# Mutating an antibody Fv against a bacterial FHA domain

The most distinctive residue of this site is a phenylalanine in a loop rich in prolines and acidic side chains. The target is a bacterial FHA domain-containing protein, possibly just one domain of it, and the binder is an antibody Fv. Every structure and outcome here is a model's prediction, and none has been checked by experiment.

Target sequence: MRGRLIVQATQAVLPLPVGRSEVFIGREDPVSNVFPDIDLTDHGGDEGGVSRRHARIFVQGGQLYLEDLNSTNFTYVNQQKLTPGQPHPLSNGDEIRFGRVKLTFSM

Starting Fv: VH: EVHLQQSGPELVKPGASVKMSCKTSGYTSKRSNIHWMKQSHGKSLEWIGGISTYTGKTTYNQKFKVRATLTVGRSSSTAYMDLRSLTSEDSAVYYCVRFNKVGFQIYGVWGAGTTVTVSS VL: DIVLTQSPGSLTVSLGQRATISCRASESLDEYGFIFMHWYQQKPGQSPKLLIYRVSMLVFGIPARFNGSGSGTDFALTINPVEADDVATYFCQQTSSDLWTFGGGTKLEIK

Structure prediction before any mutation:
């Protein structure tokens, strides 16, 4: 997949892995053996209530989708709270919030 | 590059305790961790527990929590496991493992193992 | 406890053939499409090493002839083609629960 997440507070660029059809988003915790592909720990993830297993982005039929993994503090797209386990299509320029951490999706 | 150096073999009597060490050579970070695995001869692996070598936070397999204590020498980059009340069923190789992520890739570094033999 | 049952216990194949190792969990590991099932290789006389993380993600340096798959309770490791370097015991592991467990192992041999 292609694209990036841009952390709104810092403008840090978190690229999505090229050649992968699925990415895992959350807060890294080696003690619980959780290693997200997109690790938000250093981007306000602790303070912002990001879960270790928070969300995923995946490709289906050429479309990117975002899915909440039953996170404690929820996932939002353009201020709309996602239903856990229900994929939501991603579009260029979408605002994403994991707990209190805000990002912009860019293609 | 990270290497894990484990303490040498232990020969002990039933009822004794053993404390083994796992020294990390290389960088420590707030993501530094050590997990402990038991492998009896010819058998599968069992997870004992894990520790952050940065914070000292632990998690345990309930099966081992009563008899195992994971600690860290914070100034020495050394993780320790104290295993108490040993029986012949504790005779095994005990591995320490560090897991980490590089880019989008995950890998683990394993120590060579500490052999514990419990003899009558 | 989540019990992982591997089959077969041992497996003998010719060089260049496909080997398939099964791991069945006593309950579904599926959490909203994410499954924390991993595979380890242990060559004779060596420490184990992680091959695959989260069902199908190859660890750094692991050849593409290793493939992981599965969902729910049924998981597999496929080696195709099998090479001489693949003689080892293979273990599945789950970390979906707070009590992590391993499968009993499958020994792969070359005839």

Numbering is sequential along each chain. Binder residues are marked VH or VL, and unmarked residues belong to the target. At the start, that phenylalanine, Phe35, lies against VH Phe99, VH Lys101, VH Ile106 and VL Tyr53. Each mutant is made from the running best and compared with it.

## 1. VH Asn33→Ala

This CDR-H1 mutation scores above the starting design and becomes the running best. The asparagine touches Pro30, while alanine meets both Pro30 and Val31, and VH His35 gains a hydrogen bond to the Val31 backbone. A methyl group probably suits this nonpolar patch better than an amide, which is costly to strip of water.

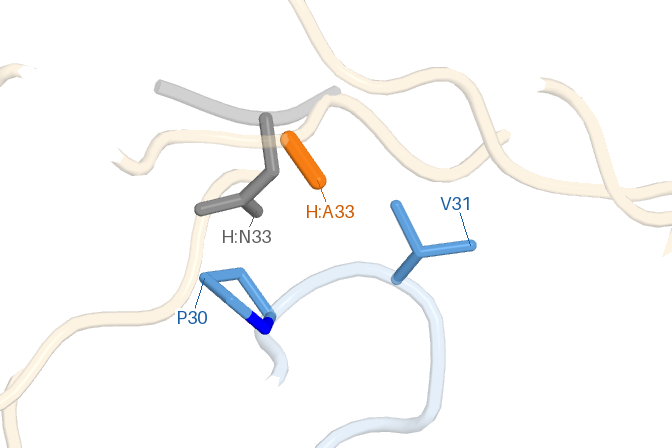
VH Asn33→Ala beside target Pro30 and Val31, with the old side chain gray, the new one orange and target residues blue. Each close-up shows one of several predicted models, with close polar atoms joined by dashes; the discussion ignores those that don't recur across predictions.

## 2. VL Tyr32→Lys, VL Tyr53→Leu, VL Met57→Ala

The calculation disfavors this mutant. VL Tyr32 lies across Leu69, Asn70, Pro84 and Gly85, of which lysine keeps only Leu69. Leucine at VL 53 loses the hydrogen bonds to the Asn33 and Phe35 backbone, and alanine at VL 57 gives up a faint touch on Arg20 and Asp37. This mutant alone cannot separate those losses.

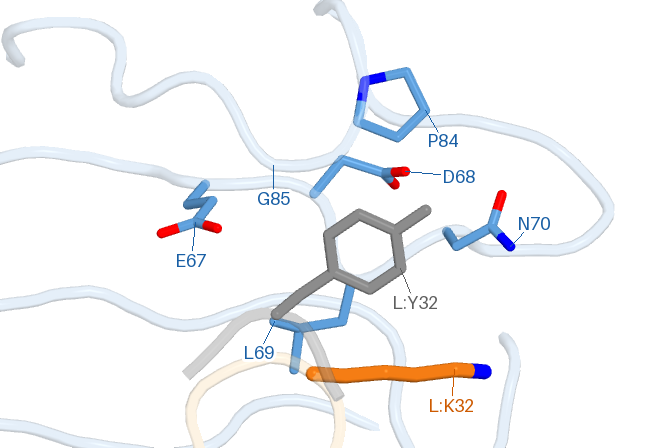
VL Tyr32→Lys near target Leu69, Asn70, Pro84 and Gly85.

## 3. VH Ala33→Asn, VH Thr58→Ala, VH Tyr107→Glu

Together these score below the running best. Restoring asparagine at VH 33 loses the Val31 contact, which fits the first mutant. Neither VH 58 nor VH 107 holds a steady target contact before or after, though either could act indirectly.

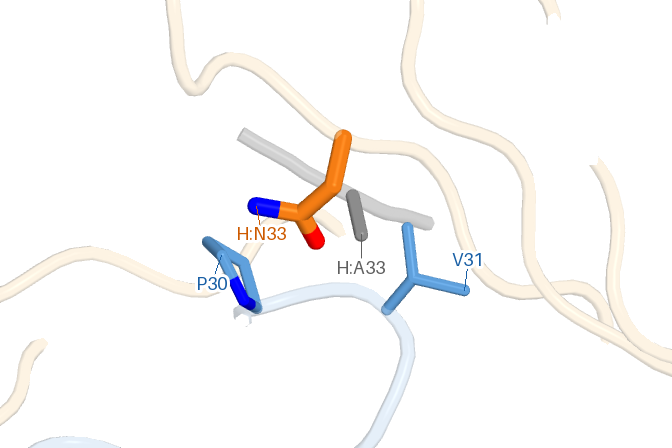
VH Ala33→Asn with target Pro30 and Val31.

## 4. VH Ser32→Asp, VH Phe104→Tyr, VL Arg54→Gly

This combination is disfavored. Tyrosine at VH 104 keeps the contacts with Pro17 and Asp37 and adds a hydrogen bond to the Pro15 backbone. However, glycine at VL 54 removes the salt bridge to Asp37 and the packing against Phe24, along with a possible repulsion from Arg20. Aspartate at VH 32 loses a slight contact with Pro30 and brings negative charge toward an acidic loop. Either may outweigh the new bond.

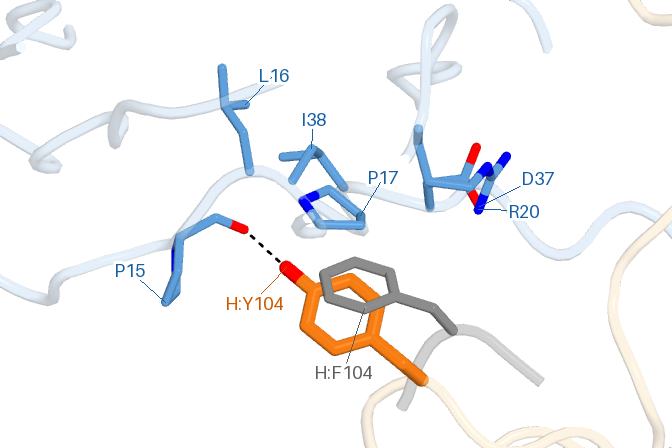
VH Phe104→Tyr among target Pro15, Pro17 and Asp37.

## 5. VL Thr95→Ser

Serine scores level with threonine, which stays. The backbone hydrogen bond from this CDR-L3 position to Arg53 gives way to marginal contact with Asn33 and Arg53, so that bond appears dispensable.

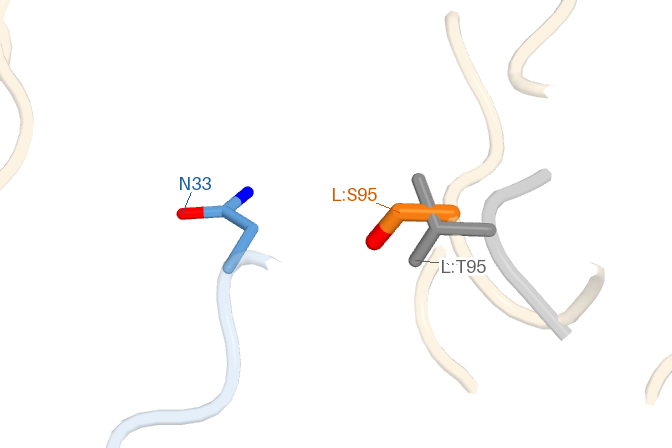
VL Thr95→Ser next to target Asn33.

## 6. VL Tyr32→Ile

The calculation has no clear preference, and tyrosine is kept. Isoleucine makes no steady contact where the ring covered Leu69, Asn70, Pro84 and Gly85, and neighboring VL Glu31 loses its salt bridge to Arg53. A broad contact in a model can evidently contribute little.

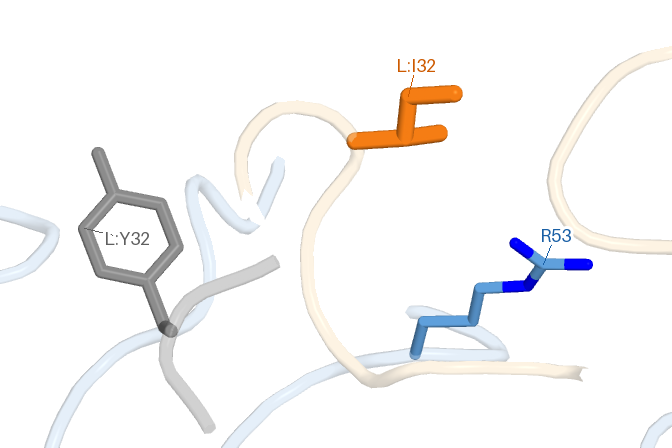
VL Tyr32→Ile near target Arg53, with the old binder superimposed on the new pose.

## 7. VH Phe104→Gly, VL Gly33→Ala, VL Phe36→Tyr

This mutant scores far below the running best. Glycine strips CDR-H3 of the ring that rests on Pro17 and Asp37. In CDR-L1, the new alanine reaches Leu69, while the tyrosine keeps Arg53 but loses Phe24. VH Arg31 also loses its salt bridge to Asp39. The missing VH ring is a plausible cause, since glycine removes packing and loosens a loop, but it is not isolated.

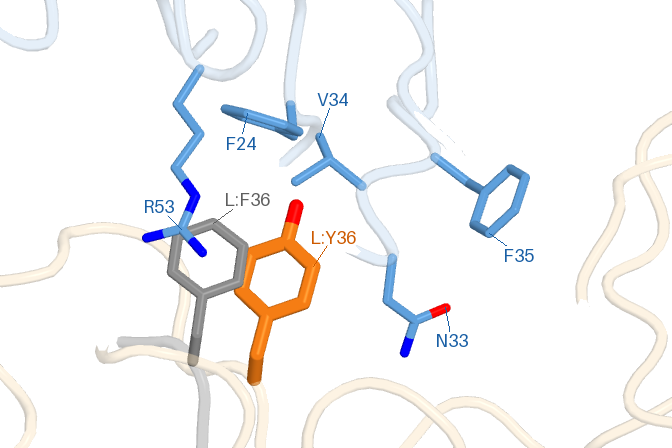
VL Phe36→Tyr with target Phe24 and Arg53.

## 8. VL Met57→Gln

The result is a tie, so methionine remains. Both side chains only graze Arg20 and Asp37, suggesting that this CDR-L2 position is peripheral.

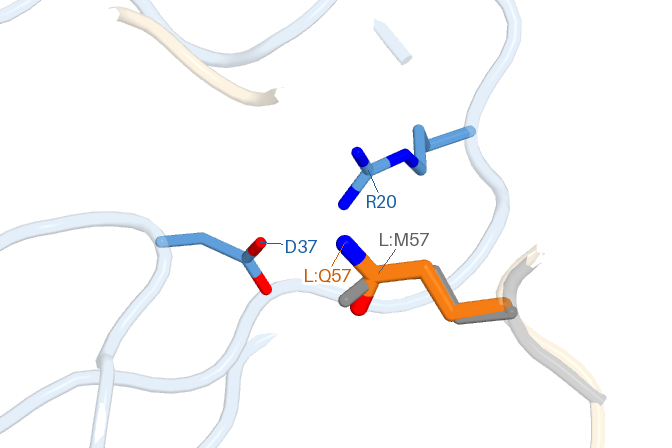
VL Met57→Gln near target Arg20 and Asp37.

## 9. VL Trp100→Lys

Lysine scores about the same and is not adopted. Tryptophan rests against Ser32 and Asn33, whereas lysine just brushes Ser32. New contacts elsewhere, from VH Phe104 to Ile38 and VL Phe34 to Val23, may compensate.

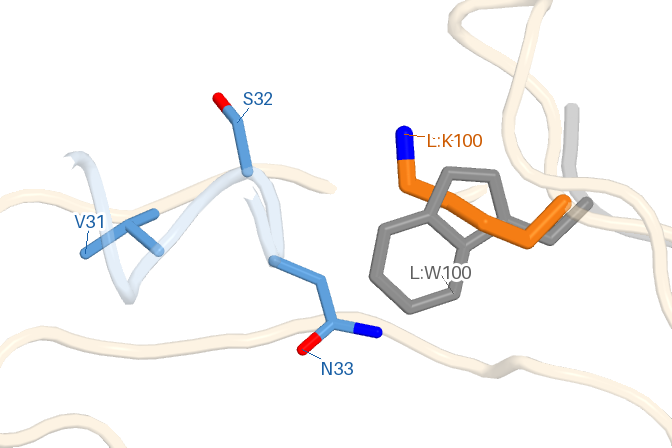
VL Trp100→Lys beside target Ser32 and Asn33.

## 10. VL Tyr53→Leu

On its own, this framework mutation is disfavored. Tyrosine hydrogen-bonds to the backbone of Asn33 and Phe35, while leucine has no hydroxyl and makes no steady contact. No other contact changes, so those bonds probably matter, and their loss could also explain mutant 2.

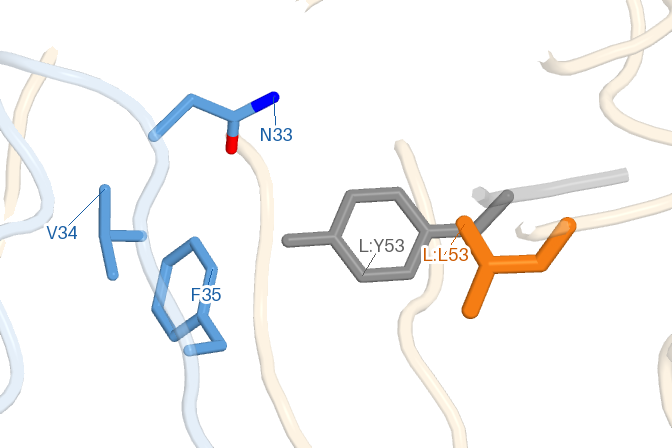
VL Tyr53→Leu facing target Asn33, Val34 and Phe35.

## 11. VH Ala33→Asn, VL Ser97→Glu, VL Trp100→Leu

The calculation strongly disfavors this set. Asparagine again loses Val31, and the bond from VH His35 to that residue's backbone goes too. Leucine at VL 100 only skims Ser32 and Asn33, and VL 97 stays clear of the target. Weakening both sides of the Pro30 to Asn33 stretch may be the problem, although the contacts do not fully explain so large a drop.

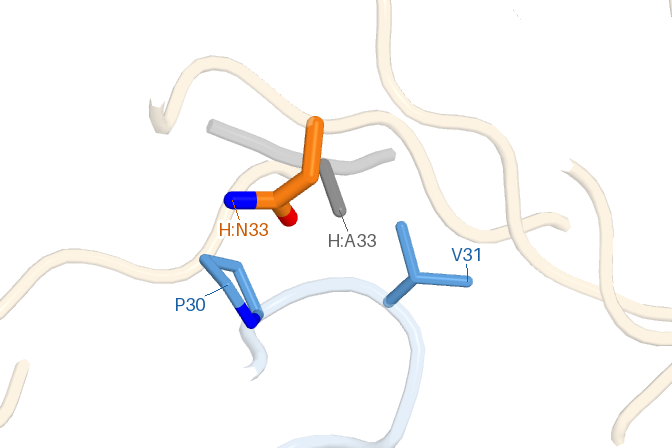
VH Ala33→Asn opposite target Pro30 and Val31.

## 12. VH Arg31→Tyr

Tyrosine scores below arginine. The arginine forms salt bridges with Glu28, Asp39 and Asp42 and lies against Pro30 and Thr41, while tyrosine makes only glancing contacts there. This acidic cluster appears to want a positive charge, which a neutral ring cannot supply.

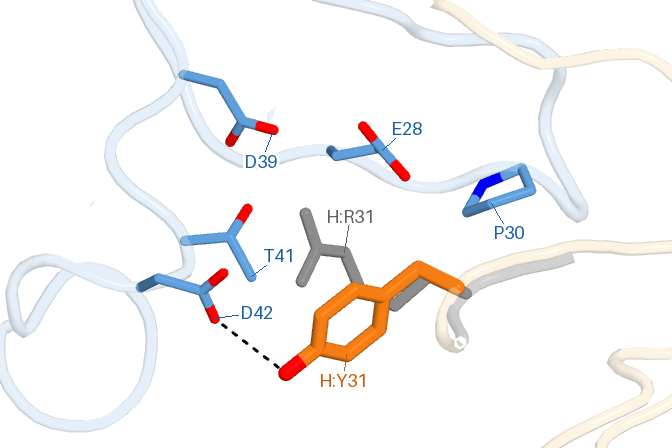
VH Arg31→Tyr near target Glu28, Asp39 and Asp42.

## 13. VL Asp30→Ser, VL Phe34→Trp, VL Phe36→Pro

This CDR-L1 mutant is favored by the calculation and becomes the running best. VL Phe34 touches Glu22, Phe24, Arg56 and Leu69; tryptophan keeps Phe24 and trades the rest for Val34 and Arg53. Proline at VL 36 gives up Phe24 and Arg53, and VL 30 has no steady contact either way. VL His38 gains a hydrogen bond to Asn33.

The larger indole seems to take over the job of the ring removed from VL 36, and its face is well suited to an arginine. Still, the gain belongs to the three mutations together.

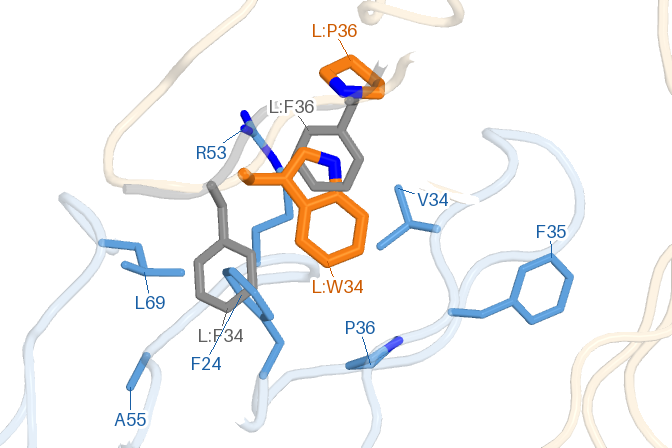
VL Phe34→Trp and VL Phe36→Pro with target Phe24, Val34 and Arg53.

## 14. VH Ala33→Thr, VH Asn100→Thr, VL Tyr32→Val

These land far below the running best. Threonine at VH 33 still meets Pro30 and Val31, VH 100 stays at the fringe of Phe35, and valine at VL 32 keeps only Leu69. Since isoleucine was tolerated at VL 32, the contacts explain this poorly. The branched threonines might crowd their surroundings or strain their loops.

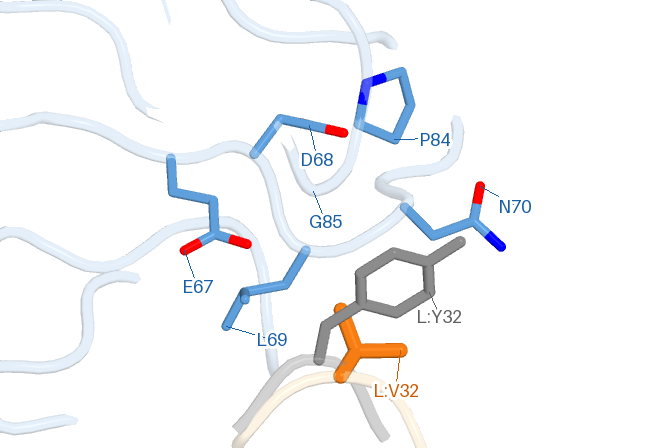
VL Tyr32→Val near target Leu69, Asn70, Pro84 and Gly85.

## 15. VL Met37→Leu

Leucine scores on a par with methionine and is not carried forward. Neither has a steady target contact, and the swap preserves hydrophobic character.

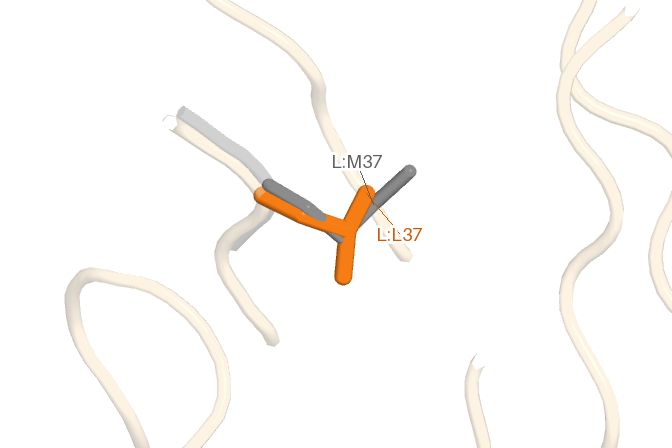
VL Met37→Leu, with no target residue close enough to draw.

## 16. VL Met57→Leu, VL Ser96→Leu, VL Asp98→Gly

The calculation is indifferent, and the running best stands. Leucine at VL 57 grazes Arg20 and Asp37 just as methionine does, and both CDR-L3 positions remain off the target.

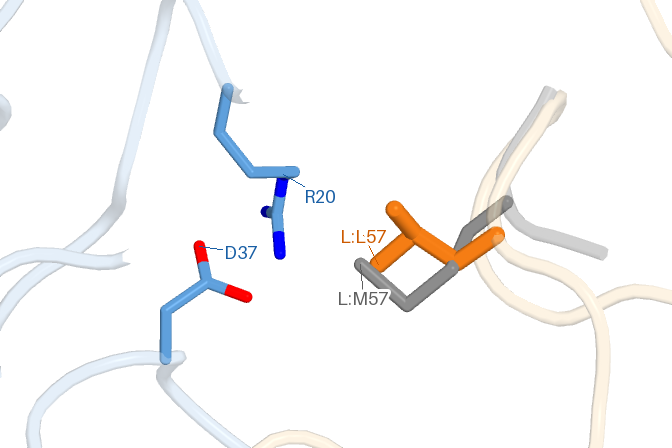
VL Met57→Leu beside target Arg20 and Asp37.

## 17. VH Ala33→Asn, VL Trp34→Phe, VL Met57→Glu

This mutant is heavily disfavored. Asparagine loses Val31, and phenylalanine keeps Phe24 and Arg53 but loses Val34. Glutamate gains a salt bridge to Arg20 while sitting close to the like charge of Asp37. VH Lys101 also shifts, exchanging its packing and backbone bond at Asp37 for a salt bridge there and a bond to the Phe35 backbone. The lost nonpolar contacts and the repulsion may all contribute.

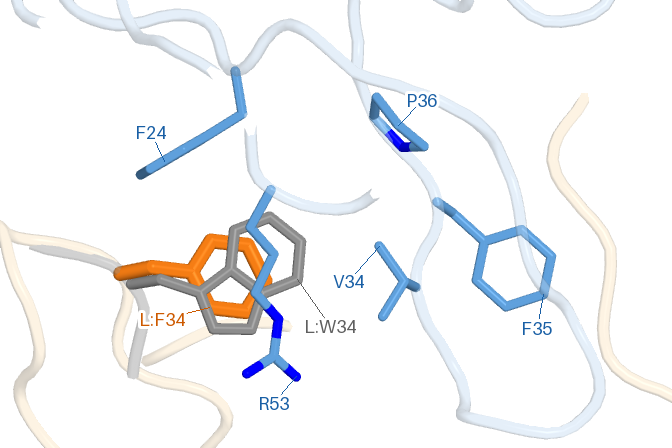
VL Trp34→Phe with target Phe24, Val34 and Arg53.

## 18. VH Asn100→Gln

Glutamine scores much like asparagine, which is retained. Either amide sits at the edge of Phe35, and the extra length adds no contact.

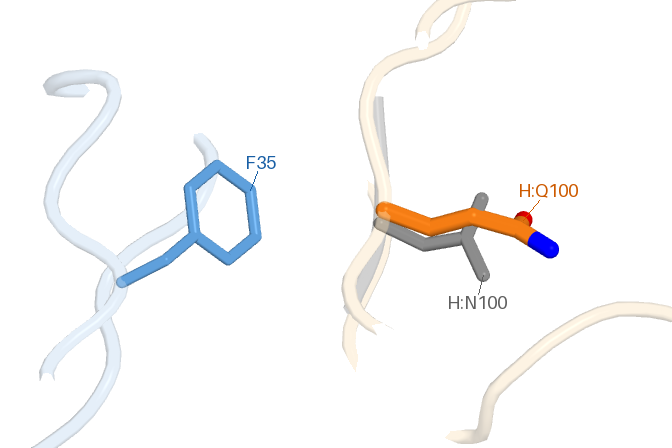
VH Asn100→Gln next to target Phe35.

## What the target wants

The overall best is mutant 13, carrying VH Asn33→Ala, VL Asp30→Ser, VL Phe34→Trp and VL Phe36→Pro. It scores far above the start, and its interface is predicted with confidence.

Final Fv: VH: EVHLQQSGPELVKPGASVKMSCKTSGYTSKRSAIHWMKQSHGKSLEWIGGISTYTGKTTYNQKFKVRATLTVGRSSSTAYMDLRSLTSEDSAVYYCVRFNKVGFQIYGVWGAGTTVTVSS VL: DIVLTQSPGSLTVSLGQRATISCRASESLSEYGWIPMHWYQQKPGQSPKLLIYRVSMLVFGIPARFNGSGSGTDFALTINPVEADDVATYFCQQTSSDLWTFGGGTKLEIK

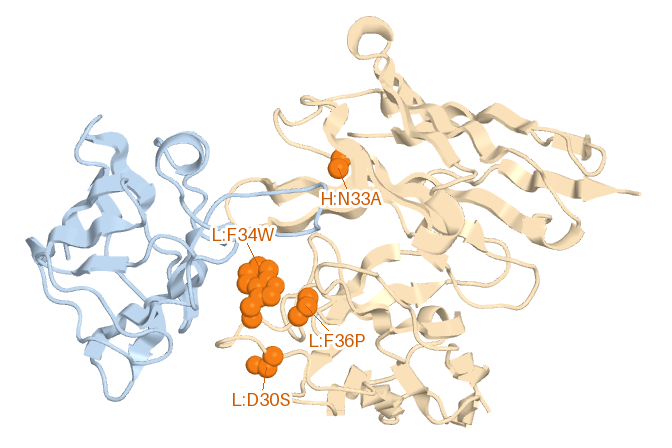
The final complex, with the target pale blue, the binder pale orange and side chains that differ from the start as orange spheres.

The predictions favor a binder that follows the loop from Glu28 to Asp42. Single mutations give the clearest evidence: arginine at VH 31 for the acidic cluster, a small alanine at VH 33 against Pro30 and Val31, and tyrosine at VL 53 to bond with the Asn33 and Phe35 backbone.

Combined mutants suggest tryptophan at VL 34, alongside proline at VL 36, to cover Phe24, Val34 and Arg53. They also hint at keeping a ring at VH 104 over Pro17 and arginine at VL 54 beside Asp37. VH Phe99, VH Lys101 and VH Ile106 surround Phe35 in the final model, but none was varied.

VL 32, VL 57, VL 95 and VL 100 each tolerate some substitution. The predictions argue against restoring an amide at VH 33, losing the charge at VH 31 or removing the tyrosine at VL 53, and they advise caution with new acids near this already acidic loop.